Shaping a Minibinder Against a MarR Family Regulator

An arginine projected from a strand of the target, near a proline-bearing loop and a helix that carried a second arginine. These residues marked the site on a MarR family DNA-binding transcriptional regulator from Actinomycetes, and the binder was a helical protein of 72 residues. All structures and outcomes described here were predicted by computer, and none was measured.

Target sequence: MNEHVDGQIGAVAALVRSTFLMNAVYSESAREFGLTQQQGQLLCVLMAQPYGMSELGAVLGLAKSSLTGLVDRTERNGLVQRKPDPQDSRAVRVALTRPGAKLAEEFYNETCRRVDKLTSEFAPAERDTLAALLGRIVMDNKVPTVFMEPDQPH

Starting binder sequence: SLTKPQQAAIAIAEQVVKNNPEKLALLRRGTAAAAKIKDEDKRFAMHSELIFAARVDSPEKLRKIVEEIEKQ

Backbone model:
């Protein structure tokens, strides 16, 4: 008899493979809004606040030249704008435009809807357990809240 | 009036400065003033400036931004 252990993957494999799933969901959602994945990430990060260029690079994990190109293209699309820092004329601040903020909200809501659907067949207790365990991981590892989730109990 | 995403950004900023009573009071004062601006583009820009000042700048710089918003 062929013995094959089936039906359950370990936590490491589950976490790693989940990043591929999240990336695919995010990228597909971004494409439907006419955005590249990086443009989608840029808009969502800027929903919470404007950023200086160096801080934005750190949050997005992008080298300066890649970030400059991304911001250039996104600004050309009218979705973000550069503003001089009033306290340092050589420093540049990036912020959403009003059309960019509207598009970011729509994209964020659609992406959240798609992610939520991944667990729609889970029992409520299972969804709560998943949120508690993943929540503990992200909080213990100080994952930034810059991506759209306010720290507000409602 | 501010949009729902703008209100969410204010809530995040309030959480960030919750242990600085001077900044928190200034942020709330600036939020109320920004919501009264009639011009949508100006209201949006002032909200953006307010958020940045609250999260990044000193209380002194935040106060100046709030005063500027109130003059709009």
């Amino acid at each position: 008899m062929n013995e094959h252990v089936d039906g359950q993957i370990g936590a490491v494999a589950a976490l790693v493979r989940s990043t591929f799933l999240m990336n695919a969901v995010y990228s597909e959602s971004a494409r439907e809004f006419g955005l590249t994945q990086q443009q989608g990430q840029l808009l969502c990060v800027l929903m919470a606040q404007p950023y200086g260029m160096s801080e934005l690079g750190a949050v997005l994990g992008l080298a300066k030249s890649s970030l400059t190109g991304l911001v250039d293209r996104t600004e050309r699309n009218g979705l973000v704008q550069r503003k001089p820092d009033p306290q340092d004329s050589r420093a540049v601040r990036v912020a959403l435009t009003r059309p960019g903020a509207k598009l970011a909200e729509e994209f964020y809501n659609e992406t959240c809807r798609r992610v939520d659907k991944l667990t729609s067949e889970f029992a409520p207790a299972e969804r709560d357990t998943l949120a508690a365990l993943l929540g503990r991981i992200v909080m213990d590892n100080k994952v930034p809240t810059v991506f759209m989730e306010p720290d507000q109990p409602h | 009036s501010l949009t729902k995403p703008q209100q969410a950004a204010i809530a995040i900023a309030e959480q960030v400065v919750k242990n600085n009573p001077e900044k928190l009071a200034l942020l709330r004062r600036g939020t109320a003033a920004a919501a009264k601006i009639k011009d949508e583009d100006k209201r949006f820009a002032m909200h953006s400036e307010l958020i940045f000042a609250a999260r990044v700048d000193s209380p002194e710089k935040l106060r100046k931004i709030v005063e500027e918003i109130e003059k709009q």

The binder met the site mainly through its first and third helices. In each round, a script made one or more swaps in the working design, the best one so far, and the variant was compared with it.

Round 1 made the swap I12K in the first helix, where Ile12 lay against the target's Pro150. The variant was far inferior by the score. It had no reliable pose, probably because a charged lysine suited this nonpolar contact poorly.

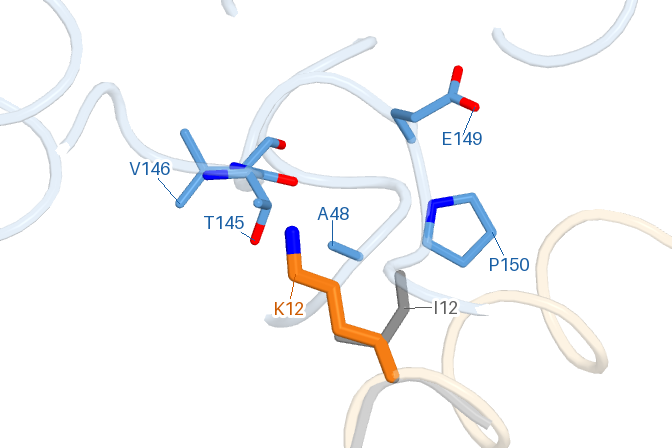
I12K overlaid on the earlier pose near target Thr145 and Pro150, with the old side chain gray, the new one orange and target residues blue. Dashes in these pictures mark polar contacts in a single prediction; the text follows the consensus of the predictions, so the two can differ.

Round 2 tried P5T, near the start of the same helix, where Pro5 rested on the target's Glu105. This variant was expected to be a stronger binder and became the working design. Thr5 hydrogen-bonded to Glu105, which likely explained the gain, since a hydroxyl can donate a hydrogen bond to a carboxylate and proline cannot. Elsewhere, the binder's Asp57 now sat near a like charge, target Asp85.

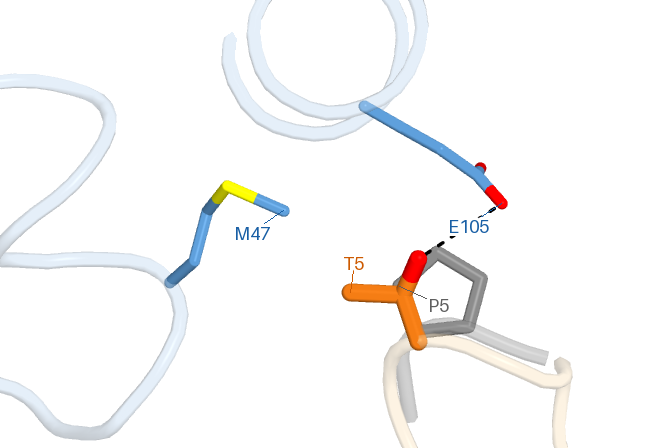
P5T beside target Met47 and Glu105.

Round 3 combined I12V+F44I+F52S. Ile12 now touched target Thr145 and Met148. On the third helix, Phe44 lay against target Leu96, Thr97, Arg98 and Ala101, and Phe52 against Pro50 and Arg93. A much weaker binder was expected, and no convincing complex emerged. All three side chains had shrunk, suggesting too great a loss of nonpolar surface.

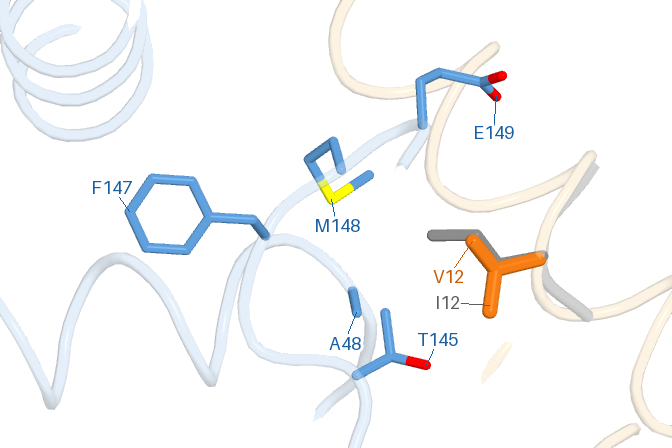
I12V overlaid on the earlier pose near target Thr145 and Met148.

Round 4 introduced A8K+I51M+D57S. Ala8 touched target Met148, Ile51 touched Gln49, and Asp57, in a binder loop, lay near Asp85. The result was superior by the score, and all three swaps were carried forward. Lys8 and Met51 kept their predecessors' partners, Ser57 hydrogen-bonded to target Gln87, and the binder's Arg55 gained a salt bridge to target Glu55. Relief of the repulsion between aspartates may have helped, though no swap was tested alone.

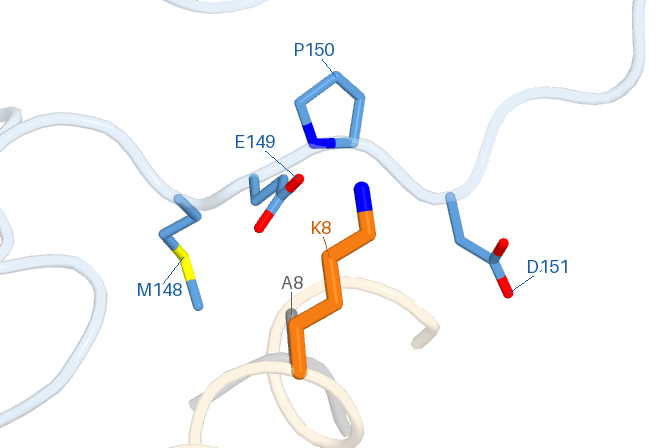
A8K beside target Met148, Glu149, Pro150 and Asp151.

Round 5 made the single swap M51T, at the third helix's contact with target Gln49. By the score it was far inferior, and its placement was uncertain. Both isoleucine and methionine had supported a pose, so threonine was probably too small or too polar to cover the glutamine.

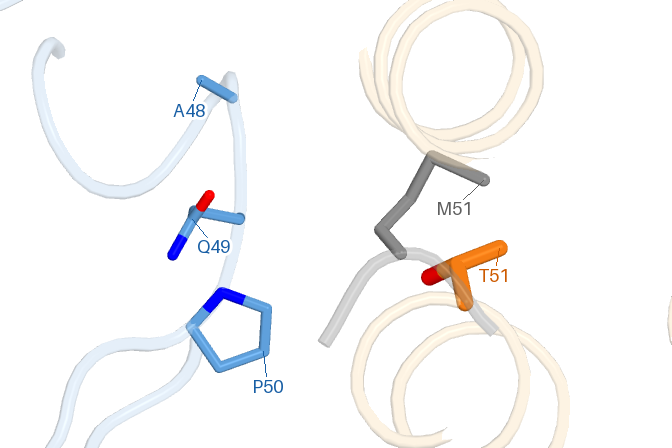
M51T beside target Ala48, Gln49 and Pro50.

Round 6 tested T5V+F44L+F52W. Thr5 hydrogen-bonded to target Glu105, Phe44 covered the patch from Leu96 to Ala101, and Phe52 touched Pro50, Tyr51, Asp85 and Arg93. The variant was expected to bind much more weakly and found no dependable pose. Valine lacked the hydroxyl and leucine the broad ring, while tryptophan added bulk, so any of the three could have been responsible.

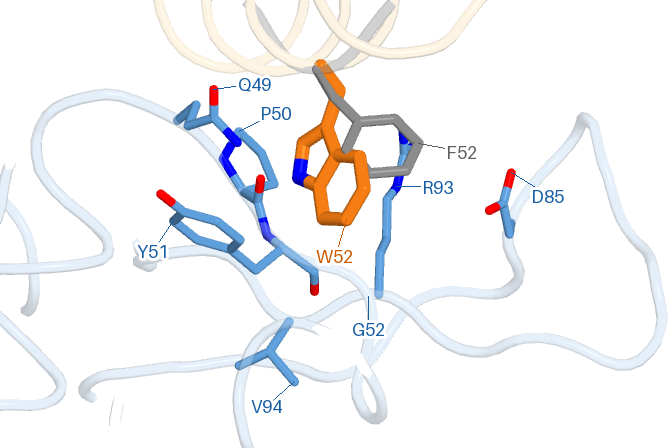
F52W overlaid on the earlier pose near target Pro50, Tyr51, Asp85 and Arg93.

In round 7 the swaps were E40D+F44L+R55T, all on the third helix. Glu40 formed a salt bridge with target Arg98, which Phe44 also touched. Arg55 hydrogen-bonded to target Gln49, lay against it and Tyr51, and paired with Glu55. This combination proved far inferior by the score. No trustworthy pose remained, perhaps because the shorter side chains could not reach their partners.

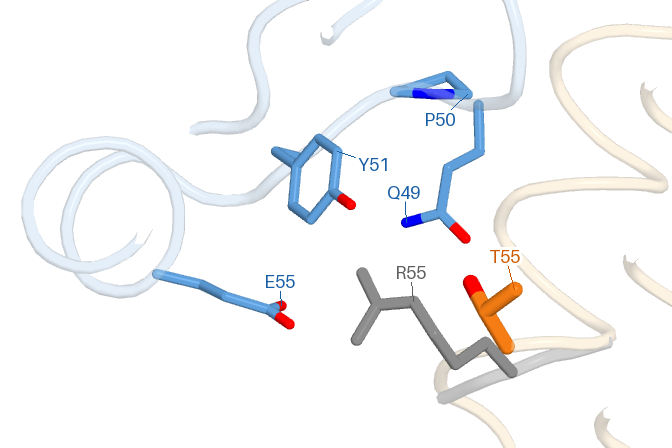
R55T overlaid on the earlier pose near target Gln49, Tyr51 and Glu55.

Round 8 brought K8L+E40Q+E49W. Lys8 rested on target Met148, while Glu40 and Glu49 formed salt bridges with Arg98 and Arg93, respectively. The expectation was a far weaker binder, with no settled position on the target. Removing an acidic partner from each arginine was a plausible cause.

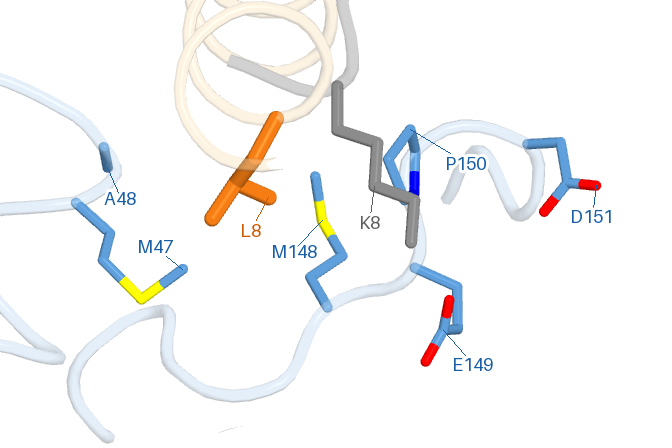
K8L near target Met148, Pro150 and Asp151.

Round 9 tried K8S+S48L+E49K. Lys8 touched target Met148, Ser48 only grazed Pro50 and Ala95, and Glu49 paired with Arg93. The score rated the variant far inferior, and it could not be placed reliably. Lysine would have set a positive charge against Arg93, and leucine may have crowded the space that serine occupied.

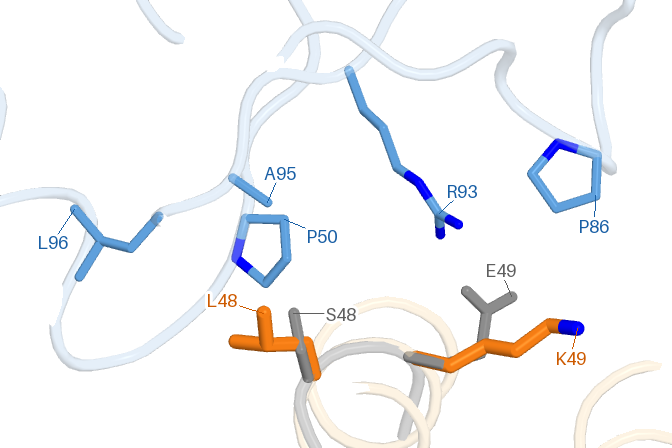
S48L+E49K overlaid on the earlier pose near target Pro50, Arg93 and Ala95.

Round 10 applied F44M+S48R+I65V. Phe44 lay on the target's Leu96 patch, Ser48 skimmed Pro50 and Ala95, and Ile65, in the fourth helix, had no lasting target contact. Much weaker binding was expected, and the complex was poorly defined. Flexible methionine may have replaced the ring badly, or arginine may have been too large and positive for a spot between two target arginines.

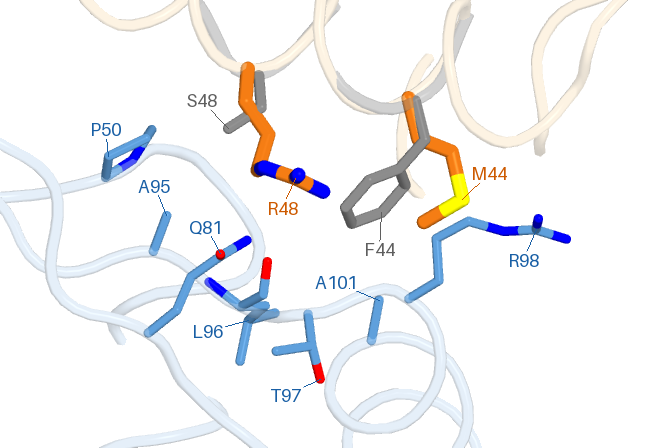
F44M+S48R overlaid on the earlier pose near target Pro50, Ala95, Leu96 and Arg98.

Round 11 examined K8R+E40L+F44A. Lys8 lay on target Met148, and Glu40 and Phe44 both engaged Arg98. The variant came out far inferior by the score, without a credible pose. Lysine to arginine preserved the charge, so the likelier cause was losing both a salt bridge and an aromatic ring around Arg98.

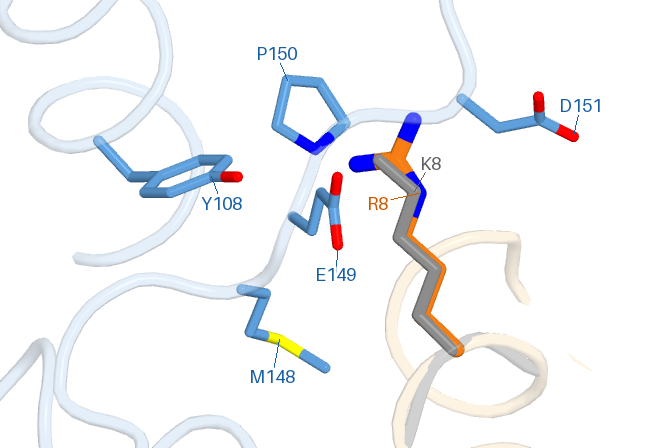
K8R overlaid on the earlier pose near target Met148, Glu149 and Asp151.

Round 12 combined K8L+E49D+R55G. Lys8 touched target Met148, Glu49 paired with Arg93, and Arg55 engaged Gln49, Tyr51 and Glu55. This variant was expected to be a weaker binder. Leu8 touched Met148 and Pro150, and Asp49 formed salt bridges with both Lys83 and Arg93, but Gly55 only brushed Gln49. Losing the arginine's contacts, together with glycine's tendency to loosen a helix, probably outweighed those additions.

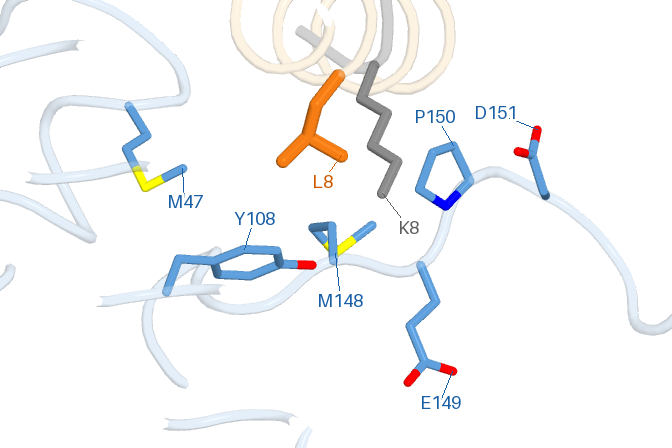
K8L beside target Met148 and Pro150.

Round 13 made the swaps E49R+F52Y+K61R. Glu49 paired with target Arg93, Phe52 lay among Pro50, Tyr51, Asp85 and Arg93, and Lys61, in the fourth helix, touched Gln87. By the score the result was far inferior, and no clear pose was found. Two swaps were conservative, which left the charge reversal facing Arg93 as the main suspect.

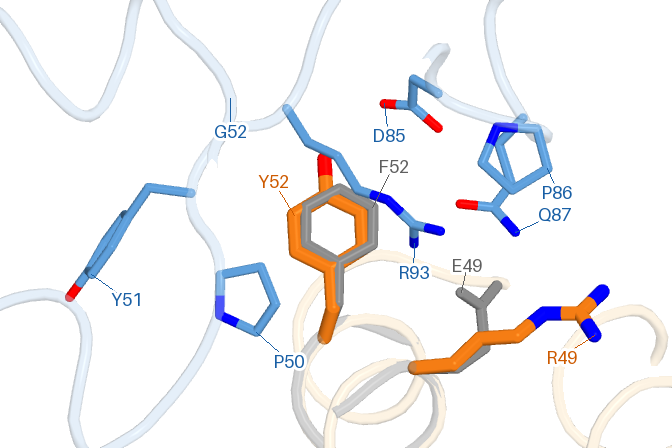
E49R+F52Y overlaid on the earlier pose near target Pro50, Asp85 and Arg93.

Round 14 changed the same positions with E49D+F52W+K61G, again at the contacts with target Arg93, the Pro50 loop and Gln87. The variant was expected to be a stronger binder and became the working design. Asp49 kept the salt bridge to Arg93. Trp52 retained the phenylalanine's partners, reached Gly52 and hydrogen-bonded to Asp85, as an indole NH can and a phenyl ring cannot. Gly61 made a backbone hydrogen bond to Gln87, and the binder's Lys4 gained a salt bridge to target Asp151. The credit could not be divided, but tryptophan evidently could fit, which shifted suspicion in round 6 toward T5V and F44L.

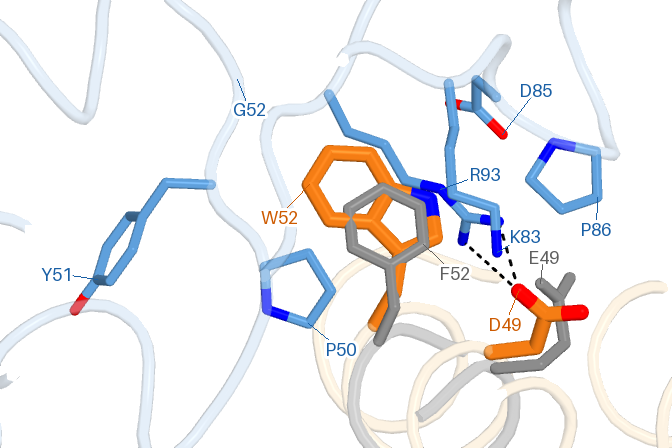
E49D+F52W beside target Pro50, Tyr51, Gly52, Asp85 and Arg93.

Round 15 tested S48A+M51I+R55T. Ser48 lightly touched target Pro50 and Ala95, and Met51 lay on Gln49. Arg55 hydrogen-bonded to Gln49 and the Pro50 backbone and paired with Glu55. The variant was far inferior by the score, and its pose was doubtful. Isoleucine had served at position 51 before and S48A was a small change, so the loss of Arg55 seemed the likeliest cause.

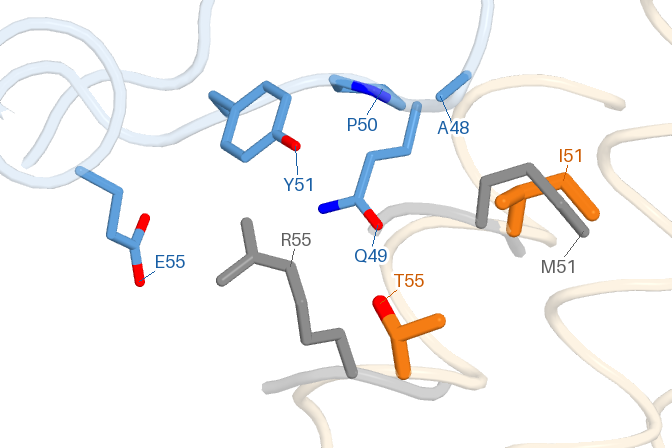
M51I+R55T beside target Gln49, Pro50 and Glu55.

Round 16 tried E40K+D49E+I65V. Glu40 lay against target Arg98 and paired with it, Asp49 paired with Arg93, and Ile65 now touched Pro86 and Gln87. A much weaker binder was expected. Glu49 formed salt bridges with Lys83 and Arg93, but Lys40 scarcely met Arg98 and Val65 had no consistent contact. The charge reversal at position 40 probably did most of the harm, with the shorter valine perhaps adding to it.

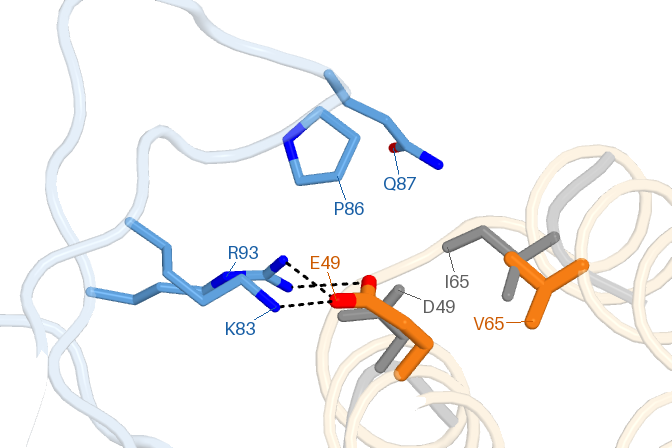
D49E+I65V beside target Lys83, Pro86, Gln87 and Arg93.

The best design was therefore that of round 14, carrying P5T+A8K+E49D+I51M+F52W+D57S+K61G. It was far superior to the start by the score, and its interface was predicted with confidence.

Final binder sequence: SLTKTQQKAIAIAEQVVKNNPEKLALLRRGTAAAAKIKDEDKRFAMHSDLMWAARVSSPEGLRKIVEEIEKQ

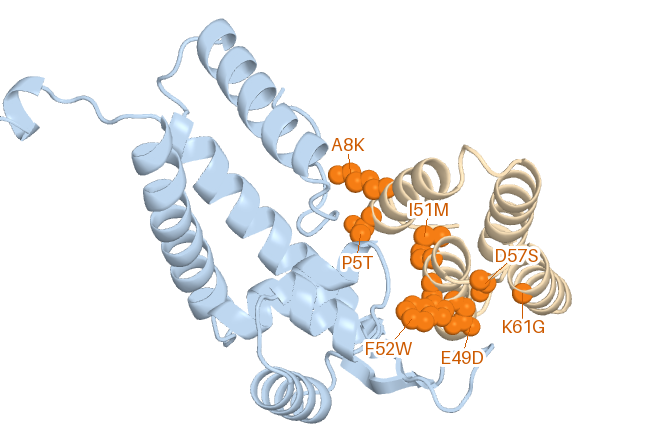
The final complex, with the target pale blue, the binder pale orange and side chains that differ from the start shown as orange spheres.

The predictions favored an interface centered on the binder's third helix, with acids at positions 40 and 41 facing target Arg98 and either aspartate or glutamate at 49 facing Arg93. They favored phenylalanine at 44 on the Leu96 patch, a large aromatic at 52 between Pro50 and Asp85, a sizable nonpolar residue at 51 against Gln49, and arginine at 55 reaching Gln49 and Glu55. On the first helix, they favored threonine at 5 for Glu105 and isoleucine at 12, with lysines at 4 and 8 pairing with target Asp151 in the final model. Ser57, Gly61 and Ile65 completed the contact around target Gln87.

The clearest things to avoid, each tested alone, were lysine at 12 and threonine at 51. The predictions also disfavored positive charges facing the target's arginines, bulky residues at 48, and replacement of Phe44 or Arg55, although that evidence came only from combined swaps.